# Recognition of an ABM Domain Protein by a Nanobody

The target is an ABM domain-containing protein from Alphaproteobacteria. Its site combines a helical surface, including Phe65, Asp69, Met72 and Met81, with a neighboring loop and strand that carry Val89 and Met91.

Target sequence: MDDQTLEIVTFKTVSDASPDAVLVAGQGILPWLHAQPGFLSRHLGQAEDGQWVDCVRWETKADAFAAADAIMSAPGAAAFMGVIEPGSVVMRHYHVTLAA

Starting nanobody: QVQLVESGGGLVQAGGSLRLSCAASGSISSNSIMGWYRQAPGKQRELVATIFPSGGTKYADSVKGRFTISRDNAKNTVYLQMNSLKPEDTAVYYCRHMSWTRRTLEDYWGQGTQVTVSS

Here is the predicted structure of the unmutated complex.
């Protein structure tokens, strides 16, 4: 139960990607995400300096890792990964100790 | 580091065929999306074809039925068979290799190979 995992990915986008294009691409993988074992929630946001964060909560760390292993075959994956500036990605997994 | 090297471009008459190859040097994940993009002079780079780890493929409408993407995982190579070529297919063609690890996105581009289709 309390093994929930918060997956935080920050990134910048390629120069041609408008915020709307990033949102559309991010929405494109959402049906696949909803189908993944252990998926709980997703928040995709942008900071004032233009950096993006994709925050996904999973039932377990194993669920998060299984999804990461399978995402490249998801419908829409190429579109979403394609808006991301490659050298910009930072990904971390956190054990959730408090949820309100 | 992975480097992608395209080959197989050149000059061809309209209606002809070419086969592009993109060989990856170094260690790459089989869990990767590979694709071909093209850029004509004065235009934005556009997606031509994508192949997924599952073997599934997607194509731009402008090339459907004429182009076929395939991959040989043993050789770390992706191919683009281009048939019934038209002058509007003239562009520099780039291969792209994307993989998502549990830690980062790896995303590599080749240097490009010129395809010129004469009328």
């Amino acid at each position: 139960m309390d093994d929930q995992t918060l997956e935080i990915v920050t990134f910048k986008t390629v120069s041609d990607a408008s915020p709307d294009a990033v949102l559309v691409a991010g929405q494109g993988i959402l049906p696949w995400l909803h189908a993944q074992p252990g998926f709980l929630s997703r928040h995709l946001g942008q900071a004032e300096d233009g950096q993006w964060v994709d925050c996904v909560r999973w039932e377990t760390k194993a669920d998060a890792f299984a999804a990461a292993d399978a995402i490249m075959s998801a419908p829409g994956a190429a579109a979403f990964m394609g808006v991301i500036e490659p050298g910009s990605v930072v990904m971390r997994h956190y054990h959730v100790t408090l949820a309100a | 580091q992975v480097q992608l090297v395209e080959s197989g471009g050149g000059l061809v008459q309209a209606g002809g065929s070419l086969r592009l190859s993109c060989a990856a040097s170094g260690s790459i994940s089989s869990n990767s999306i590979m694709g071909w993009y093209r850029q004509a002079p004065g235009k934005q780079r556009e997606l031509v074809a994508t192949i997924f780890p599952s073997g599934g493929t997607k194509y731009a409408d402008s090339v459907k039925g004429r182009f076929t993407i395939s991959r040989d995982n043993a050789k770390n190579t992706v191919y683009l068979q281009m048939n019934s070529l038209k002058p509007e297919d003239t562009a520099v063609y780039y291969c792209r290799h994307m993989s998502w690890t549990r830690r980062t996105l790896e995303d590599y581009w080749g240097q490009g190979t010129q395809v010129t289709v004469s009328s």

Residues are numbered sequentially along each chain, without an antibody numbering scheme. All structures and changes in binding are computed, not measured. Each design makes replacements in the nanobody and is compared with the parent sequence, the best one so far.

## Ser54→Gly, Arg96→Tyr, Arg102→Phe and Asp107→Asn

Arg102 forms a salt bridge with the target's Asp69 and rests on its Phe65. Ser54, Arg96 and Asp107 graze or touch target Ser73, Gly82 and Pro86, respectively. The predicted consequence is impaired binding. No reliable pose emerges; phenylalanine cannot form the salt bridge, which may contribute.

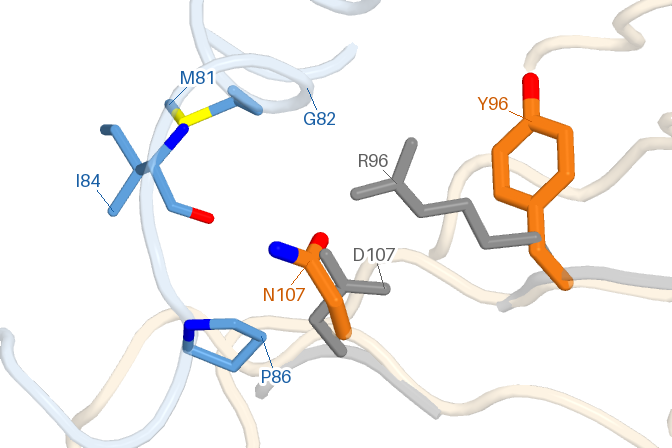
Asp107→Asn and Arg96→Tyr, overlaid on the parent's pose near target Gly82 and Pro86, with old side chains gray, new ones orange and target residues blue. Only one of the repeated predictions is pictured each time, with dashes for its possible hydrogen bonds; the text goes by what most predictions agree on, which may be fewer bonds.

## Asn31→Tyr and Asp107→Gly

Asn31, in CDR1, hydrogen-bonds to the backbone of target Asp69 and touches Met72, while Asp107 lies against target Pro86. The change seems to hurt predicted binding. The pose is uncertain, but a bulky ring may be a poor substitute for a small amide beside the helix.

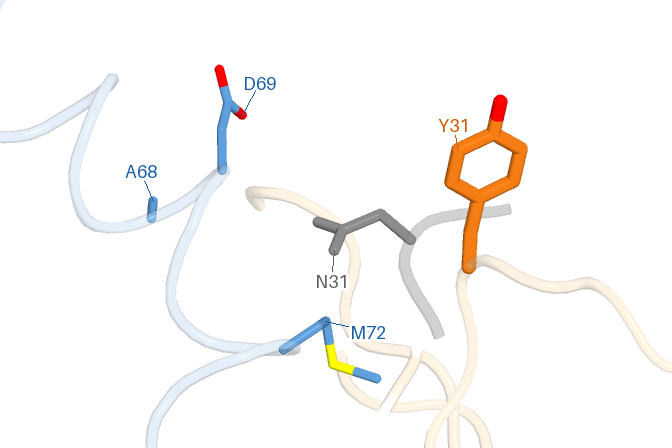
Asn31→Tyr beside target Ala68, Asp69 and Met72.

## Ser54→Ala and Leu105→Tyr

Ser54 brushes target Ser73, and Leu105, in CDR3, contacts target Met81 and Ile84. With these replacements, predicted binding would probably be compromised. The complex cannot be modeled dependably; tyrosine's size and hydroxyl may suit this nonpolar patch poorly.

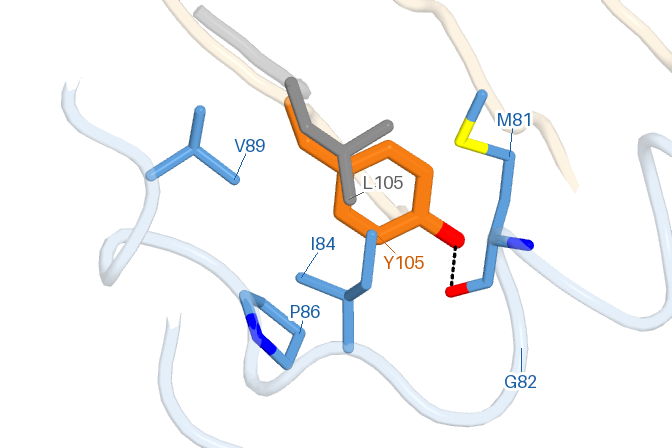
Leu105→Tyr near target Met81, Ile84 and Pro86.

## Ser54→Asn and Trp100→Leu

Ser54 offers little contact, whereas Trp100 spreads over the target's Val9, Ala68, Ile71, Met72, Met81, Val89 and Met91. Carrying both replacements, the nanobody is predicted to be a stronger binder, and it becomes the parent sequence.

Asn54 packs against target Ser73 and makes a backbone hydrogen bond with it, while Leu100 retains only Met72. Asn31 loses its hydrogen bond, but Leu105 gains a backbone-to-backbone bond with target Gly87. The smaller side chain may let CDR3 settle differently, although either replacement could explain the gain.

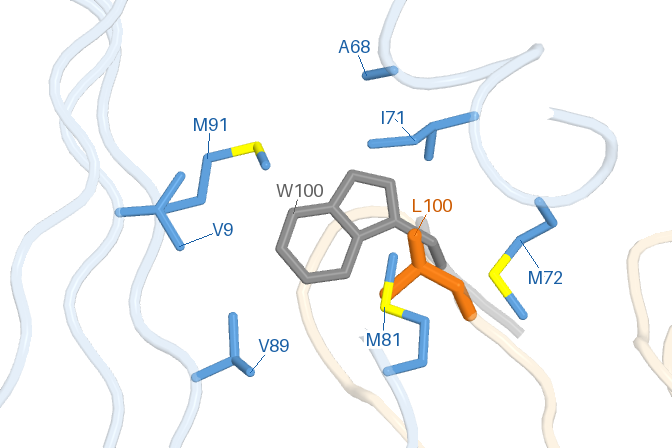
Trp100→Leu among target Ala68, Ile71, Met72, Met81 and Met91.

## Ile33→Leu and Leu105→Tyr

Ile33 sits on target Met72, Ala77 and Ala78. Leu105 covers target Met81 and Ile84 and bonds to Gly87. In silico, this design looks like a large downgrade. It has no trustworthy pose, and suspicion again falls on tyrosine at 105, though the altered branching at 33 may also matter.

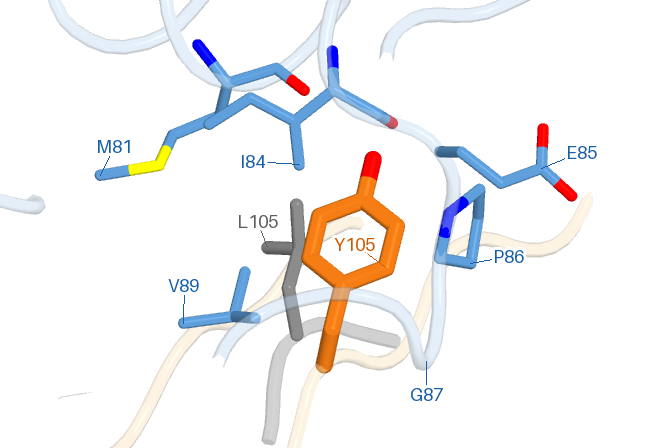
Leu105→Tyr, overlaid on the parent's pose near target Met81, Ile84 and Gly87.

## Met98→Ile and Leu100→Val

Met98 contacts target Ala78 and Met81, and Leu100 contacts target Met72. As modeled, the pair appears to impair binding severely. No clear pose results. Both new side chains branch at the β-carbon, which might constrain CDR3 in this combination.

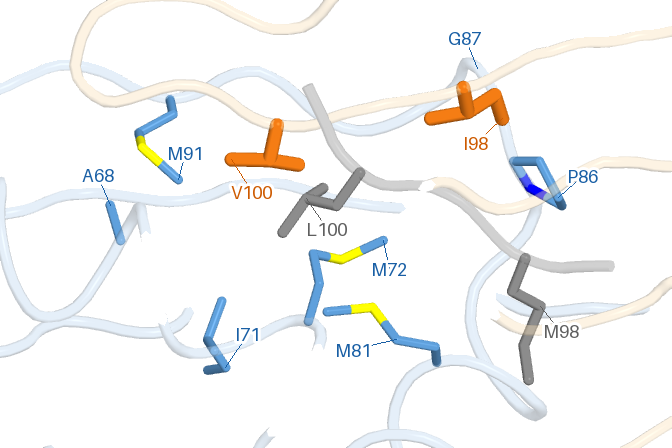
Leu100→Val and Met98→Ile near target Met72 and Met81.

## Ile28→Val, Asn31→Ser, Ile33→Met and Met98→Leu

Ile28 has no lasting contact. Asn31 and Ile33 share target Met72, and Ile33 and Met98 share target Ala78. What follows is a large predicted impairment. Without a dependable pose, contacts cannot explain the loss or assign it to one replacement.

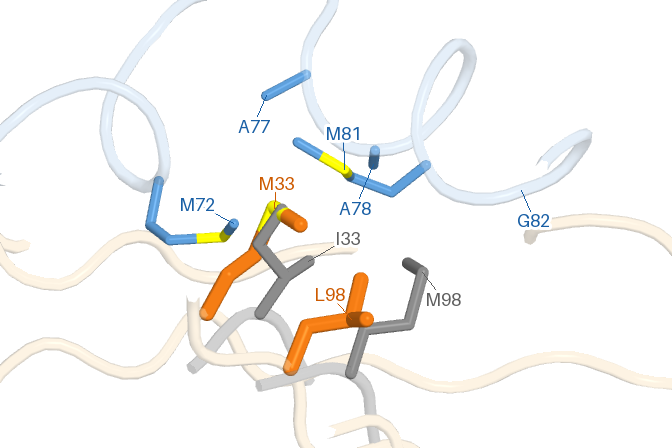
Ile33→Met and Met98→Leu near target Met72, Ala78 and Met81.

## Phe52→Thr, Met98→Ile, Arg102→Gly and Arg103→Thr

Phe52 lies on target Ser73, and Met98 on target Ala78 and Met81. Arg102 now only skims target Phe65 and Met91, and Arg103 skims target Val89. The change seems to help in the prediction, and all four replacements pass into the parent sequence.

Thr52 keeps Ser73, Ile98 keeps Met81, and Gly102 makes no steady contact. Thr103 packs against target Met91, while Arg96 gains a hydrogen bond to the backbone of target Gly82. Threonine favors extended backbones and may suit the neighboring strand, but no replacement can be credited alone.

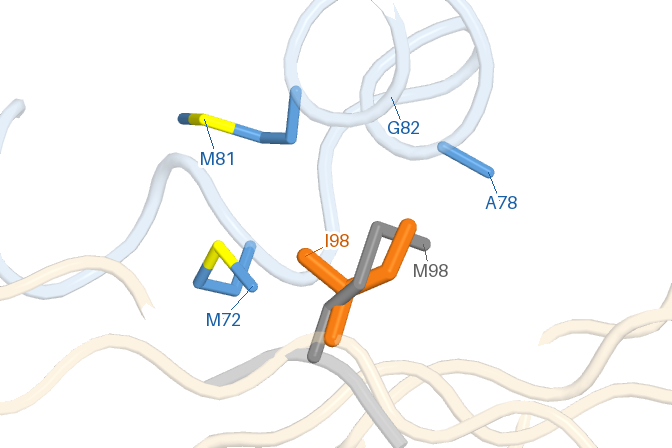
Met98→Ile near target Ala78, Met81 and Gly82.

## Ser32→Thr, Ile33→Val, Pro53→Arg and Ser99→Ile

All four original residues meet target Met72, the serines only lightly, and Pro53 also touches target Ser73. With these replacements, predicted binding would probably be badly compromised. The pose is unresolved; a long, charged arginine in place of a compact ring is one plausible cause.

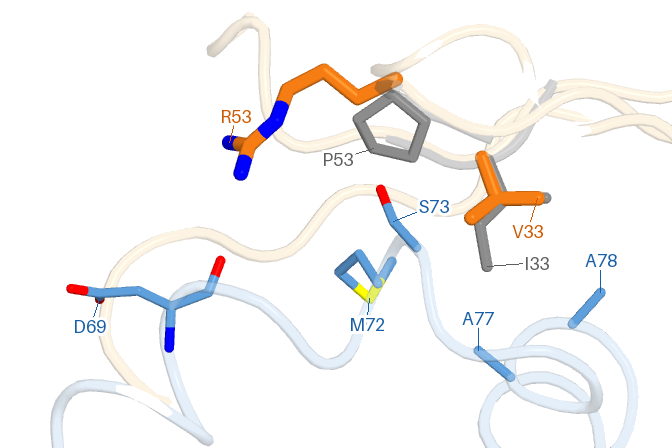
Ile33→Val and Pro53→Arg, overlaid on the parent's pose near target Met72, Ser73 and Ala78.

## Ile98→Leu and Gly102→Arg

Ile98 touches target Met81, and Gly102 has no steady partner. Carrying this pair, the nanobody is predicted to bind more strongly, and it becomes the parent sequence.

Leu98 reaches both Met81 and Pro86 of the target, and Arg102 recovers its Phe65 contact and Asp69 salt bridge. Thr103 trades packing on target Met91 for a backbone-to-backbone hydrogen bond. Asn31 bonds to the backbone of target Ala68 and touches Asp69. These gains apparently outweigh the loss of the Arg96 hydrogen bond and of Ile33's contact with target Ala77. Leu98 also appeared in an unfavorable design, so its value may depend on context.

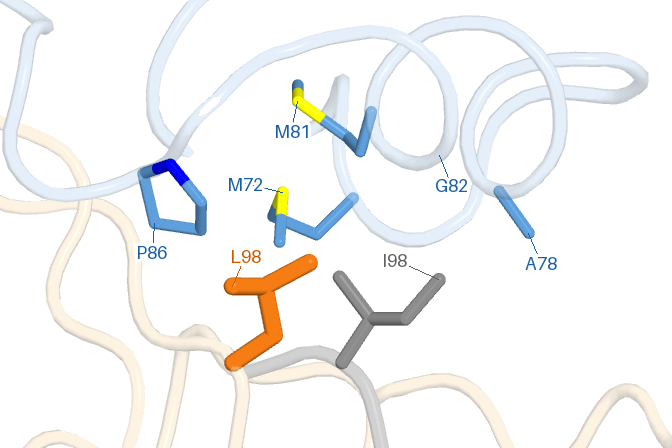
Ile98→Leu near target Met81 and Pro86.

## Thr52→Ser and Leu100→Ile

Thr52 rests on target Ser73, and Leu100 on target Ala68 and Met72. Computationally, this looks like a major downgrade. Ser52 makes only glancing contact, Ile100 exchanges Ala68 for Met91, and Asn54 loses a hydrogen bond to Ser73. Asn31 moves its bond to the backbone of target Asp69. Small changes in shape seem to disturb the polar contacts along the helix.

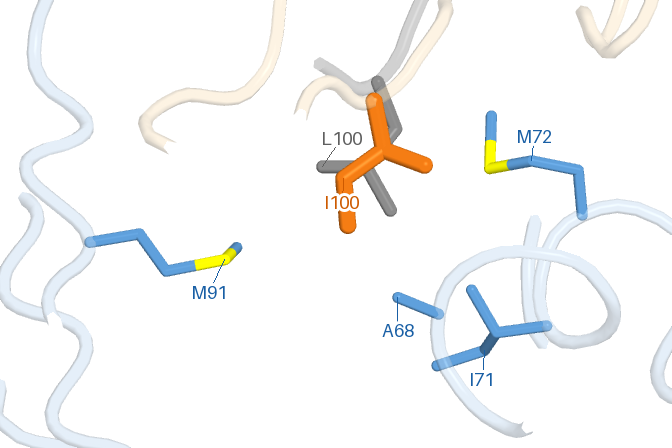
Leu100→Ile among target Ala68, Met72 and Met91.

## Ile33→Met and Asp107→Asn

Ile33 contacts target Met72 and Ala78, and Asp107 contacts target Pro86. The modeled replacements appear to leave binding about the same, so the parent sequence stays. Both new residues keep these partners, suggesting that 33 accepts a flexible hydrophobic chain and that 107 needs no charge.

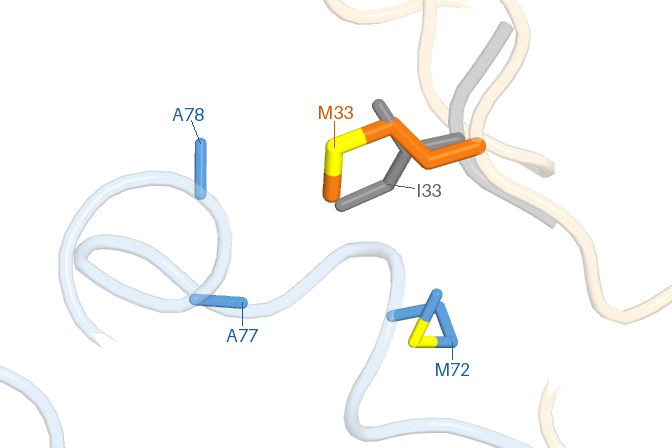
Ile33→Met beside target Met72, Ala77 and Ala78.

## Thr52→Phe and Lys58→Asp

Thr52 touches target Ser73, while Lys58 has no regular contact. The predicted result is severe impairment. Phe52 only grazes target Met72, Ser73 and Ala78, and Asp58 still finds no partner. Asn54 loses a hydrogen bond to Ser73, and Leu98 leaves target Pro86. The ring probably fits this arrangement poorly, though the charge reversal may contribute.

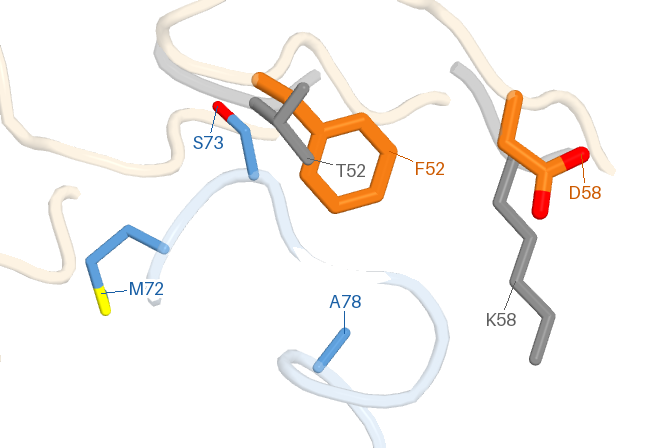
Thr52→Phe and Lys58→Asp, with target Met72, Ser73 and Ala78.

## Ile33→Ser and Leu100→Ile

Ile33 and Leu100 flank target Met72, also touching its Ala78 and Ala68, respectively. The change seems to hurt modeled binding. The pose shifts: Ser33 meets target Met81, Ile100 again swaps Ala68 for Met91, and Thr52 leaves Ser73. The nanobody's Tyr37 gains contacts with target Val14 and Gly82, but these apparently do not repay the lost packing on the helix.

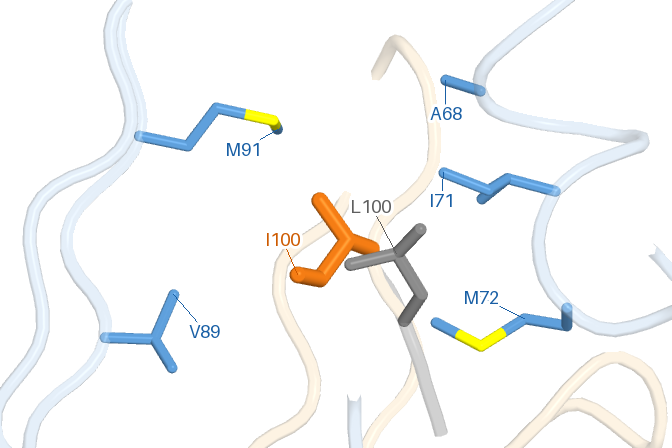
Leu100→Ile near target Ala68, Met72 and Met91.

## Thr101→Ser and Leu105→Pro

Thr101 brushes target Met91, and Leu105 spans target Met81, Pro86 and Val89. If both were replaced, predicted binding would probably suffer. In a shifted pose, Ser101 remains marginal and Pro105 contacts only Met91. Proline is short and restricts the backbone, so it likely cannot cover leucine's patch.

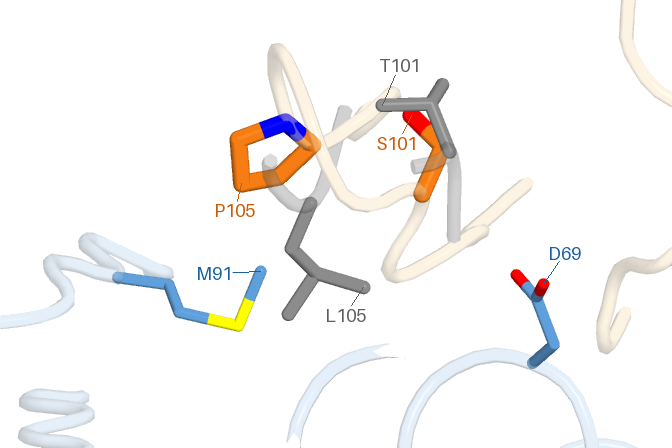
Leu105→Pro and Thr101→Ser near target Asp69 and Met91, with the parent laid onto the new pose.

## Arg96→Thr, Thr101→Leu, Thr104→Ile and Leu105→Phe

Arg96 and Thr101 lightly touch target Pro86 and Met91, respectively. Thr104 hydrogen-bonds to the backbone of target Val89, beside Leu105's patch. So changed, the nanobody is predicted to be a far weaker binder. No convincing pose is found. Isoleucine lacks threonine's hydroxyl, and a ring at 105 may crowd the site.

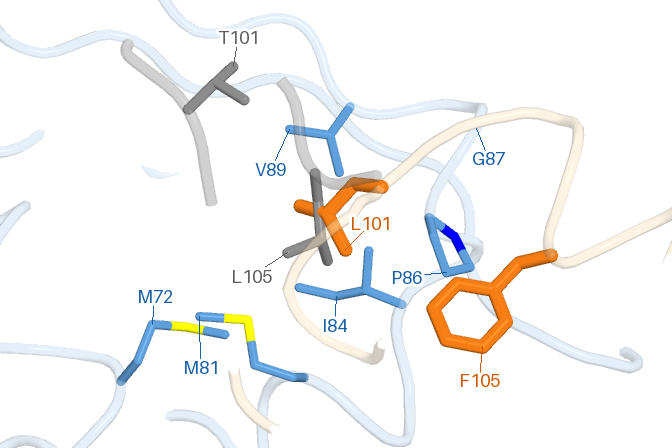
Thr101→Leu and Leu105→Phe, overlaid on the parent's pose near target Met81, Pro86 and Val89.

## Thr52→Phe, Asn54→Ser, Leu100→Trp and Thr103→Arg

These replacements restore four starting residues. Thr52 and Asn54 engage target Ser73, Leu100 touches target Ala68 and Met72, and Thr103 pairs with the backbone of target Met91. In silico, the reversal looks like a steep downgrade. The pose is indeterminate, but the loss suggests that the four current residues matter as a group.

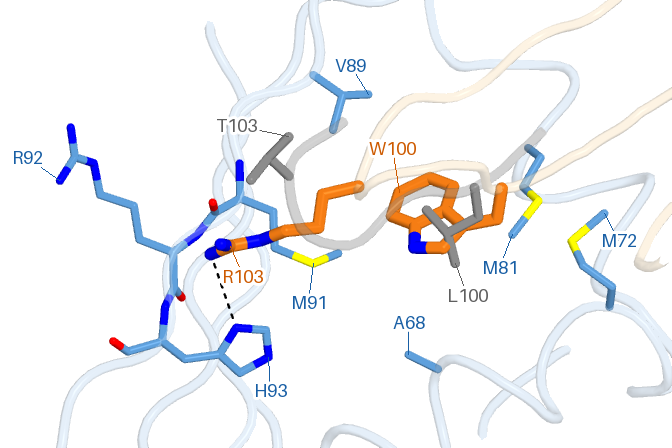
Leu100→Trp and Thr103→Arg near target Met72, Val89 and Met91.

## Pro53→Phe, Thr101→Met, Thr104→Phe and Leu105→Tyr

Pro53 contacts target Met72 and Ser73, while the other three residues meet the target from Met81 to Met91. The modeled design appears to impair binding greatly. It yields no credible pose; three added rings may be too much bulk, and Thr104's hydroxyl is lost.

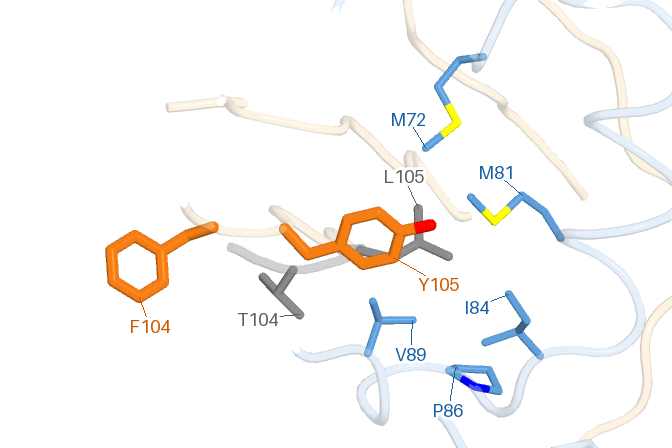
Leu105→Tyr and Thr104→Phe near target Met81, Pro86 and Val89.

## Asn31→Trp and Thr103→Leu

Asn31 bonds to the backbone of target Ala68 and touches Asp69, and Thr103 pairs with target Met91. A large impairment is predicted to follow. No reliable pose remains. Like tyrosine earlier, tryptophan may be too large at 31, and leucine may support the backbone pairing less well.

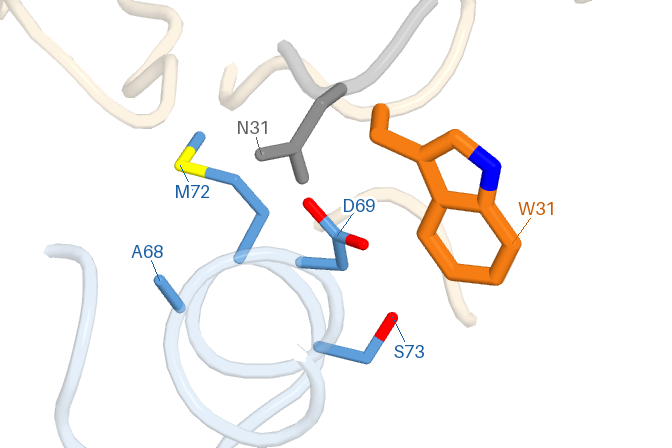
Asn31→Trp beside target Ala68, Asp69 and Met72.

## What the target asks of a binder

The best design is the one produced by Ile98→Leu and Gly102→Arg. It differs from the start by Phe52→Thr, Ser54→Asn, Met98→Leu, Trp100→Leu and Arg103→Thr. Its interface is modeled with confidence, and its predicted binding is far better.

Final nanobody: QVQLVESGGGLVQAGGSLRLSCAASGSISSNSIMGWYRQAPGKQRELVATITPNGGTKYADSVKGRFTISRDNAKNTVYLQMNSLKPEDTAVYYCRHLSLTRTTLEDYWGQGTQVTVSS

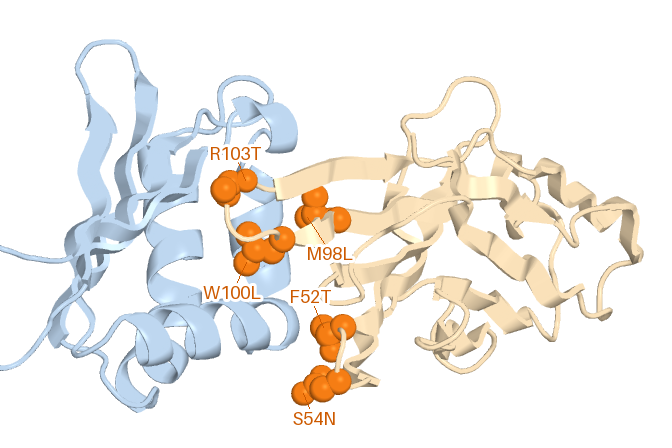
The whole final complex, with the target pale blue, the nanobody pale orange and side chains that differ from the start as orange spheres.

The predictions favor medium-sized aliphatic side chains on the target's two exposed patches: Ile33 (or methionine), Pro53 and Leu100 around its Met72, and Leu98 and Leu105 over its Met81 and Pro86. Compact polar residues supply the edges, with Asn31 at target Ala68, Thr52 and Asn54 at target Ser73, and Thr103 and Thr104 along the backbone of target Met91 and Val89. Arg102 complements target Asp69, while position 107 accepts aspartate or asparagine.

The predictions discourage aromatic rings at 31, 52, 53, 100, 104 and 105, β-branching at 100, and proline at 105. Because every design combines replacements, these preferences are inferences, best supported where they recur, as at 52, 100 and 105.